The target is the minor capsid protein from Bacillus, possibly a single domain of it.

Target sequence: MAGFNVNINLSGVLNATSAALDHAQIAIDQQVLKDSNFYAPQDTGELKRSGIRASHPGSGKVIWDTKYASKVWNARRVSLDRNPNAKARWAEVAAAEHKGDWITVGQNAVNAYLRR

Starting binder sequence: MSEEELDLLIKAVQLMIKEAMNNGGMNIYIDKDGRVVNDKPVSELPPVNEESLKEAIRKVEEAEAQ

A model of the two together, with the target as the first chain:
Amino acid sequence: MAGFNVNINLSGVLNATSAALDHAQIAIDQQVLKDSNFYAPQDTGELKRSGIRASHPGSGKVIWDTKYASKVWNARRVSLDRNPNAKARWAEVAAAEHKGDWITVGQNAVNAYLRR
Amino acid sequence: MSEEELDLLIKAVQLMIKEAMNNGGMNIYIDKDGRVVNDKPVSELPPVNEESLKEAIRKVEEAEAQ
Repeated sequence: MAGFNVNINLSGVLNATSAALDHAQIAIDQQVLKDSNFYAPQDTGELKRSGIRASHPGSGKVIWDTKYASKVWNARRVSLDRNPNAKARWAEVAAAEHKGDWITVGQNAVNAYLRR
Repeated sequence: MSEEELDLLIKAVQLMIKEAMNNGGMNIYIDKDGRVVNDKPVSELPPVNEESLKEAIRKVEEAEAQ
């Protein structure tokens, strides 16, 4: 209980914590994009590439912006020819499968940053 | 900072991440331009302030005292 309070530089600790969380947000966004793209329907790869192009790691957002993204999101069936893991609503599928992994990625990023 | 203090800080920030991501809802929608947006894919990470950091530290200390 008492050990941390004895050696608090509060301003420095708050700054380091904020930087660590910013670092973690970058890592989480990158992993979310990767895991979501694992399930992204593929014809030419344009949908996957739009996720990479339109998303900015650290922003807290992952975005797919092709003209047909909404149609494929809501499709009853998606082609498995180029991606056998393809699913409609691919970002929801990734979240259901990988939320725990995303927490771990963020936690590991904090550990790595604060020990640097 | 001592190794013990650093370990406690890391555990506290890791707890903040876990709580934020577990308490958050998934916010995936189609925007007005037809883009698929996963806004805050799991959860928004918490704002950093004295109160939230102290609370996270307290929780870690309490858990380790058991």

Every structure and binding outcome described here is a computed prediction rather than a measurement.

Problem: The first candidate changes the binder's aspartate 7 to glutamate (first helix), valine 36 to threonine (second strand) and isoleucine 57 to valine (second helix). How does it compare with the starting design, the initial reference?

Solution: It is predicted to bind worse, so the reference stays. Position 7 loses its salt bridge to target Arg115. Val36 paired backbones with target Trp64 and nestled among Ala69, Trp73 and Trp90, whereas polar Thr36 makes no lasting contact. Either loss could matter. Position 57 still meets target Phe4.

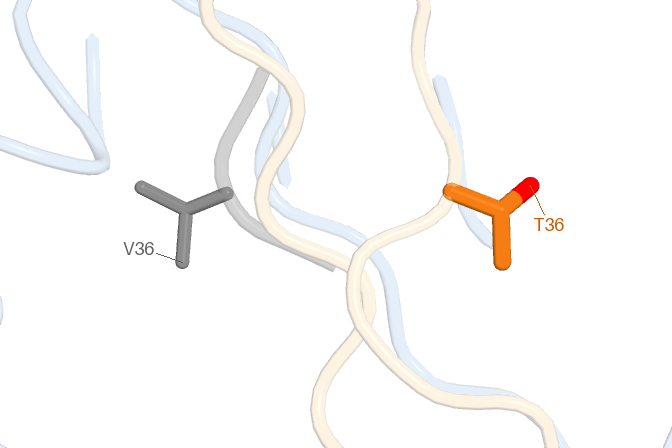
Valine 36 to threonine, with the old binder overlaid on the new pose, the old side chain gray, the new one orange, and no target residue (otherwise blue) near enough to draw. Dashes in these pictures mark polar contacts in a single prediction; only those that persist from model to model count as bonds in the text.

Problem: What follows from changing lysine 18 to glutamate (first helix), proline 46 to isoleucine (loop) and lysine 54 to glutamate (second helix)?

Solution: The calculation favors this candidate, which becomes the reference. Position 18 stays against target Ile103, Ile46 rests on target Leu21, which proline only grazed, and Glu54 reaches target Val6. The binder's loop gains backbone hydrogen bonds to target Gln25, although its Leu45 loses contacts. No single edit can be credited.

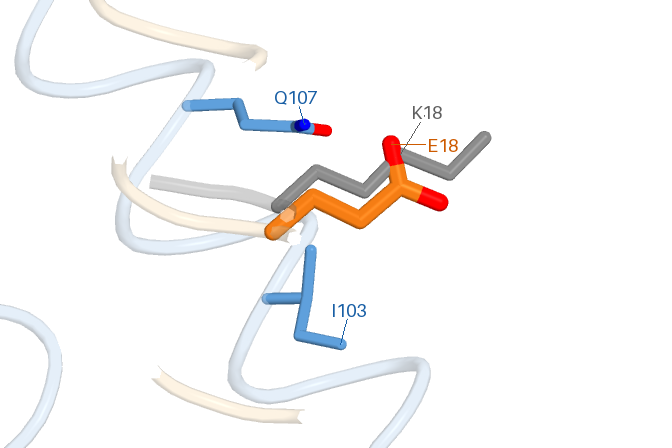
Lysine 18 to glutamate, with target Ile103 and Gln107.

Problem: Does changing proline 41 to serine, in the loop after the second strand, matter?

Solution: Predicted binding is about the same, and the edit is dropped. Both residues merely brush target Gln25 and Gly60, suggesting that this side chain contributes little.

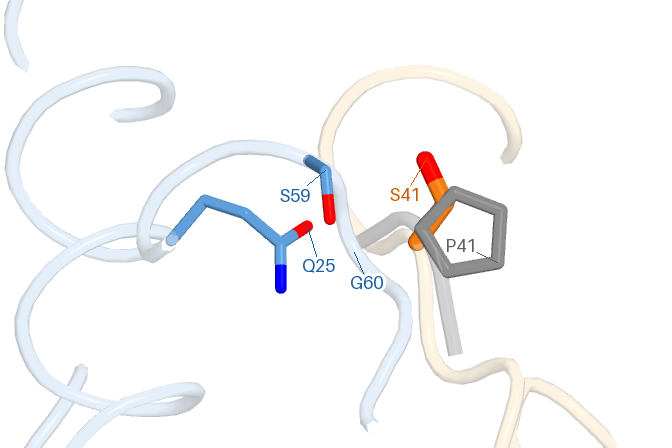
Proline 41 to serine, with target Gln25, Ser59 and Gly60.

Problem: How does methionine 21 to proline, late in the first helix, fare?

Solution: It underperforms in silico and is discarded. Met21 lay against target Trp102 and Ile103, with a backbone hydrogen bond to Lys99. Proline keeps none of this, probably because it lacks methionine's reach and distorts helices.

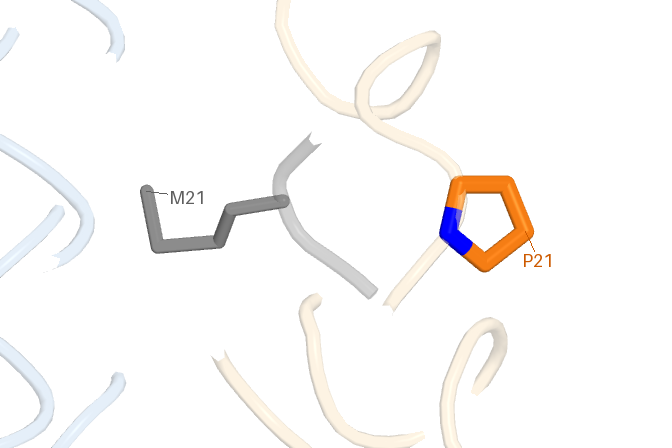
Methionine 21 to proline, with the old binder overlaid on the new pose and no target residue close enough to show.

Problem: What does glutamate 61 to arginine do in the second helix?

Solution: The calculation sees no real difference, so the reference stands. Glutamate skimmed the start of the target chain, while arginine hydrogen-bonds to the backbone of target Gly3. A bond at this fringe apparently adds little.

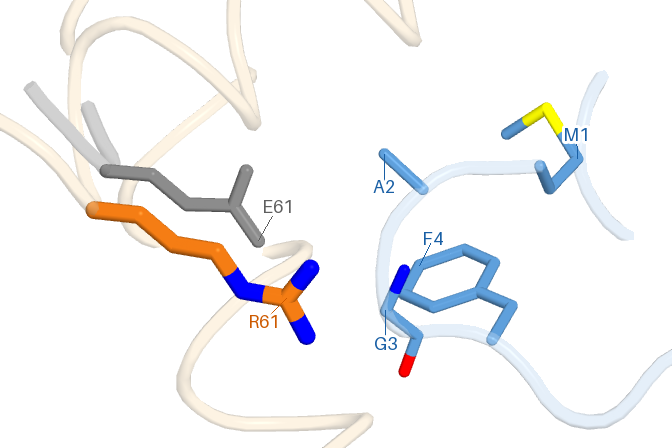
Glutamate 61 to arginine, with target Met1, Ala2, Gly3 and Phe4.

Problem: A candidate combines leucine 9 to glutamine and asparagine 22 to aspartate (first helix) with aspartate 39 to serine (second strand). What happens?

Solution: Expected affinity hardly moves, and the edits are set aside. Gln9 keeps leucine's contacts with target Val13 and Leu114 and adds a hydrogen bond to Thr17. Asp22 forms a salt bridge with target Lys99, while Ser39 loosens the contact with target Lys61. Gains and losses may cancel.

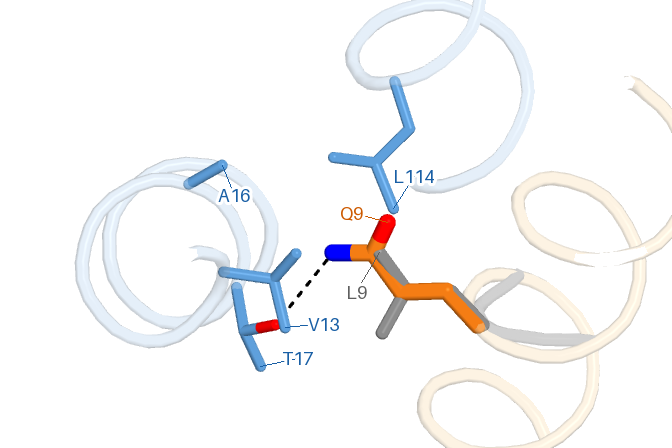
Leucine 9 to glutamine, with target Val13, Ala16, Thr17 and Leu114.

Problem: What is the effect of serine 43 to valine, in the loop before the second helix?

Solution: This is a large predicted loss, so serine stays. Valine still touches target Leu21, but the backbone hydrogen bonds from binder positions 40 and 43 to target Gln25 disappear. A bulkier, nonpolar side chain may disturb how this loop sits.

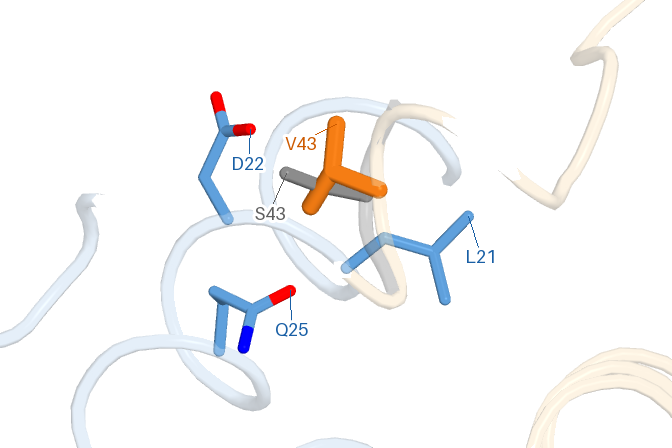
Serine 43 to valine, with target Leu21, Asp22 and Gln25.

Problem: How does the second strand take to arginine 35 to methionine?

Solution: The edit is disfavored by the calculation and dropped. Arg35 lay over target Ile63 and Asp65. Met35 instead meets target Trp64 and Trp73, taking over the backbone pairing with Trp64 from binder Val36. The strand appears to slip by one residue, perhaps because a hydrophobic side chain competes for Val36's pocket.

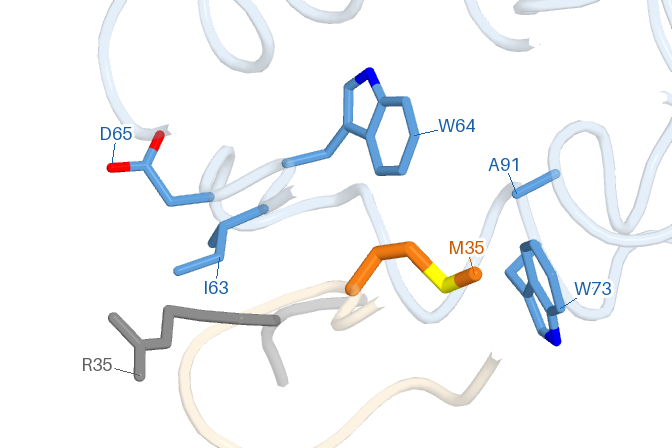
Arginine 35 to methionine, with target Ile63, Trp64, Asp65, Trp73 and Ala91.

Problem: What comes of glutamate 5 to aspartate (first helix), isoleucine 28 to phenylalanine (first strand) and glutamate 61 to phenylalanine (second helix)?

Solution: The candidate ties with the reference in silico and is not kept. Phe28 retains target Trp73 and Ala91 but trades Glu92 for Trp64. Position 5 moves from target Phe4 to Ile8, while Phe61 picks up Phe4. These exchanges seem roughly even.

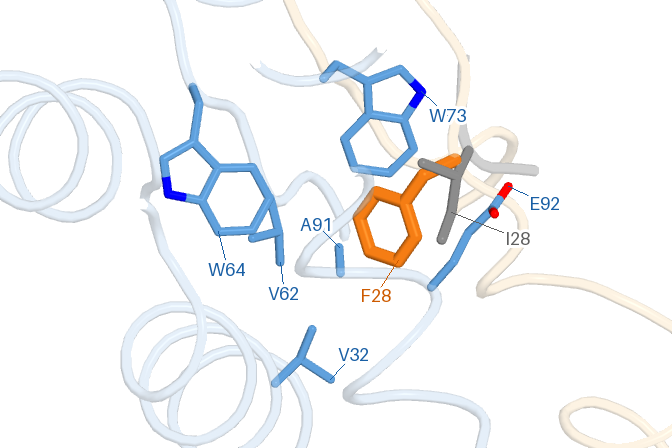
Isoleucine 28 to phenylalanine, with target Val32, Val62, Trp64, Trp73, Ala91 and Glu92.

Problem: What about lysine 40 to isoleucine, just past the second strand?

Solution: This edit is expected to enhance affinity, and it joins the reference. Ile40 preserves lysine's backbone hydrogen bonds to target Gln25 and Gly60 and adds side-chain contact with Val32 and Gly60. Covering that nonpolar patch plausibly anchors the loop, where binder Ser43 now hydrogen-bonds to target Asp22.

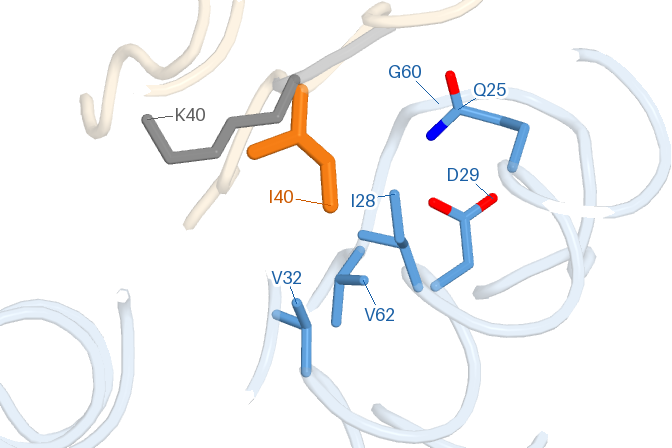
Lysine 40 to isoleucine, with target Gln25, Ile28, Asp29, Val32, Gly60 and Val62.

Problem: The second helix receives glutamate 50 to arginine, isoleucine 57 to valine and glutamate 61 to glutamine. What is the result?

Solution: There is no clear predicted change, and none is retained. Arg50 stays on target Leu10 and adds a hydrogen bond to Asn7, Val57 keeps target Phe4, and position 61 remains marginal. This helix seems tolerant.

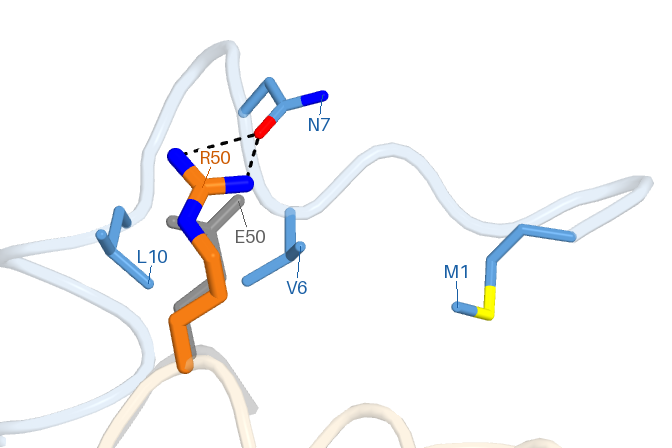
Glutamate 50 to arginine, with target Met1, Val6, Asn7 and Leu10.

Problem: How does isoleucine 30 to asparagine, in the first strand, compare?

Solution: It comes out level in the calculation, leaving the reference unchanged. Asparagine keeps the contacts with target Ser70 and Trp73 and hydrogen-bonds to Ser70 and Asn74. This partly polar site seems to accept either chemistry.

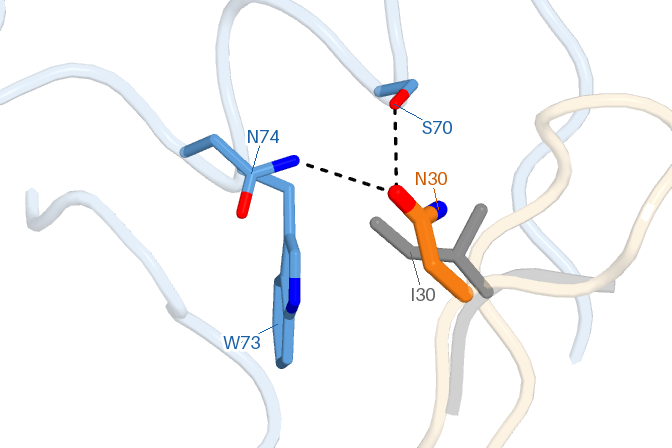
Isoleucine 30 to asparagine, with target Ser70, Trp73 and Asn74.

Problem: What do isoleucine 28 to valine (first strand), asparagine 38 to leucine (second strand) and glutamate 61 to arginine (second helix) do together?

Solution: Predicted binding holds steady, and the reference remains. Val28 keeps isoleucine's partners, and Arg61 touches target Gly3. Leu38 reaches target Val32, Ala91 and Trp102, but binder Ile40 loses Val32, so the two may compete for one patch.

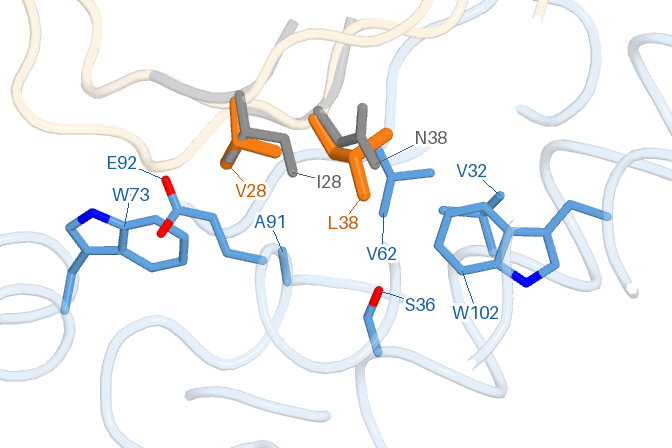
Asparagine 38 to leucine and isoleucine 28 to valine, with target Val32, Ser36, Val62, Trp73, Ala91, Glu92 and Trp102.

Problem: Consider valine 13 to methionine (first helix), tyrosine 29 to serine (first strand) and asparagine 38 to valine (second strand). What is the outcome?

Solution: The candidate is neither favored nor disfavored by the calculation, and is not adopted. Met13 meets target Thr17, Leu21 and Val110, as valine did. Position 29 had little contact to lose. Val38 adds target Trp64 and keeps the backbone pairing with Val62, which may matter more than its side chain.

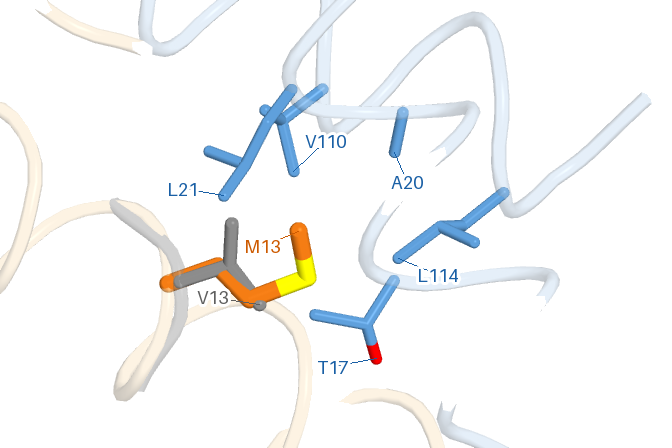
Valine 13 to methionine, with target Thr17, Ala20, Leu21, Val110 and Leu114.

Problem: How do glutamate 18 to isoleucine (first helix), isoleucine 30 to threonine (first strand) and valine 42 to aspartate (loop) fare?

Solution: Together they are expected to reduce affinity, so they are discarded. Position 18 shifts from target Ile103 to Gln107, while Thr30 keeps target Ser70 and Trp73. Asp42 loses the backbone hydrogen bond to target Gln25, and binder Met21 leaves target Trp102. Those losses may explain the result, but no edit is isolated.

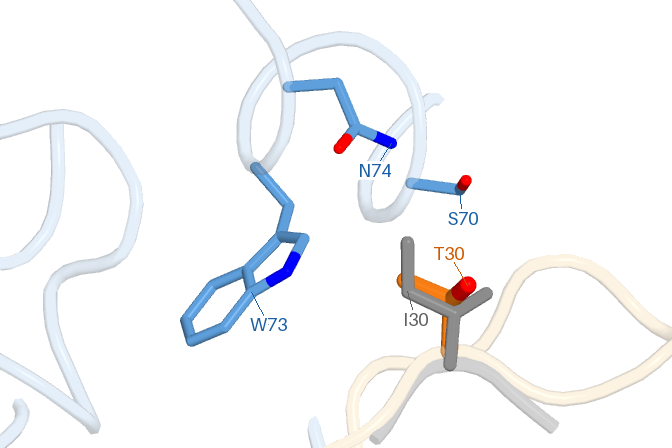
Isoleucine 30 to threonine, with target Ser70, Trp73 and Asn74.

Problem: What does glutamate 50 to isoleucine do in the second helix?

Solution: It makes little difference in silico, and glutamate stays. Isoleucine keeps target Leu10 and adds Leu14, while binder Val13 loses target Thr17. Extra hydrophobic contact here brings no evident benefit.

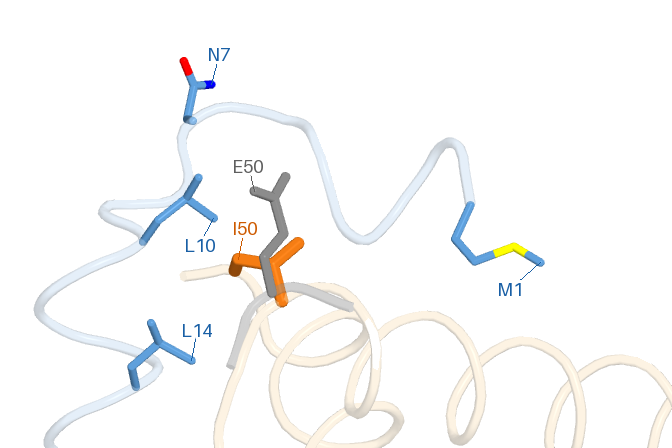
Glutamate 50 to isoleucine, with target Met1, Asn7, Leu10 and Leu14.

Problem: What follows from glutamate 5 to tyrosine (first helix), arginine 35 to leucine (second strand) and serine 43 to phenylalanine (loop)?

Solution: The candidate is predicted to bind far worse and is dropped. Tyr5 gives up target Phe4 and Asn5. Leu35 pairs with target Trp64 and enters the pocket of Ala69, Trp73 and Trp90, echoing Met35. Phe43 keeps a backbone bond to target Gln25 but loses Leu21 and the hydrogen bond to Asp22. The earlier single edits cast suspicion on both 35 and 43.

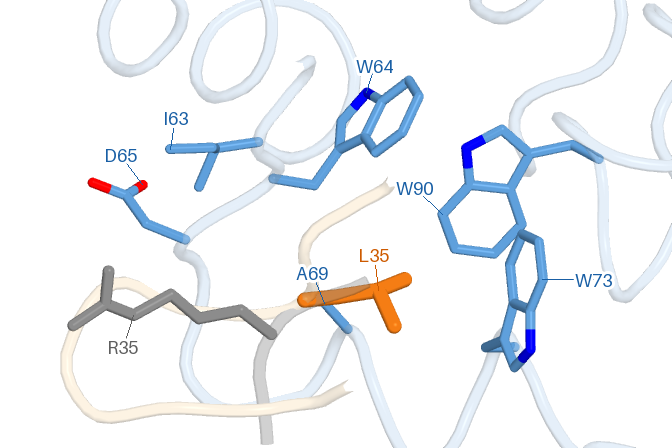
Arginine 35 to leucine, with target Ile63, Trp64, Asp65, Ala69, Trp73 and Trp90.

Problem: How does isoleucine 28 to leucine, in the first strand, compare?

Solution: Predicted binding is essentially unchanged, so isoleucine stays. Leucine keeps target Ala91 and Glu92 but leaves Trp73. Like phenylalanine and valine before it, it suggests that this site accepts varied hydrophobic shapes.

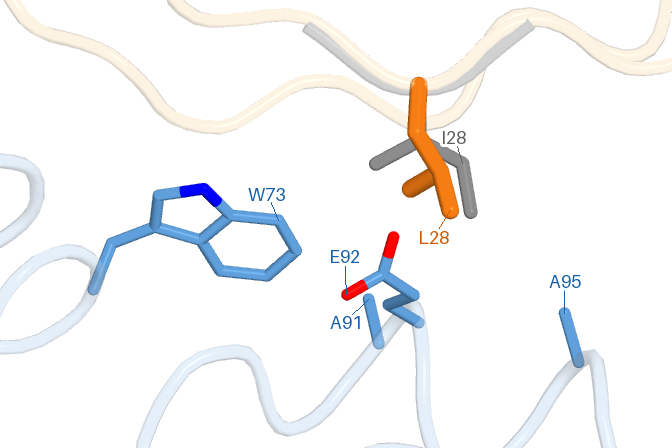
Isoleucine 28 to leucine, with target Trp73, Ala91, Glu92 and Ala95.

The best design carries lysine 18 to glutamate, lysine 40 to isoleucine, proline 46 to isoleucine and lysine 54 to glutamate. It is predicted to bind far better than the start, with a confidently modelled interface.

Final binder sequence: MSEEELDLLIKAVQLMIEEAMNNGGMNIYIDKDGRVVNDIPVSELIPVNEESLEEAIRKVEEAEAQ

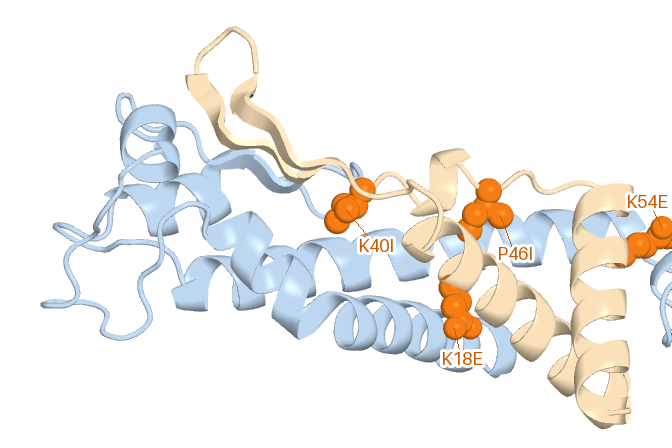
The final complex, with the target pale blue, the binder pale orange and side chains that differ from the start as orange spheres.

The predictions favor a first helix with a largely hydrophobic face. Binder Leu6, Leu9, Ile10, Val13 and Ile17 cover the target surface around Leu21, Val110 and Leu114, Asp7 pairs with target Arg115, and Met21 reaches target Trp102 and Ile103. Proline at 21 is disfavored.

They also favor a second strand held in register, with binder Val36 and Asn38 pairing backbones with target Trp64 and Val62. Keep valine at 36, beside the target's tryptophans, and arginine at 35, where hydrophobic replacements appear to shift the strand.

In the following loop, the calculation prefers isoleucine at 40 against target Val32, a small polar serine at 43, and intact backbone hydrogen bonds to target Gln25. Ile46 on target Leu21 belongs to a favored combination. Avoid larger nonpolar residues at 43, which feature in the largest predicted losses. Binder positions 28, 30, 41, 50 and 61 look permissive, and added contacts there bring no predicted gain.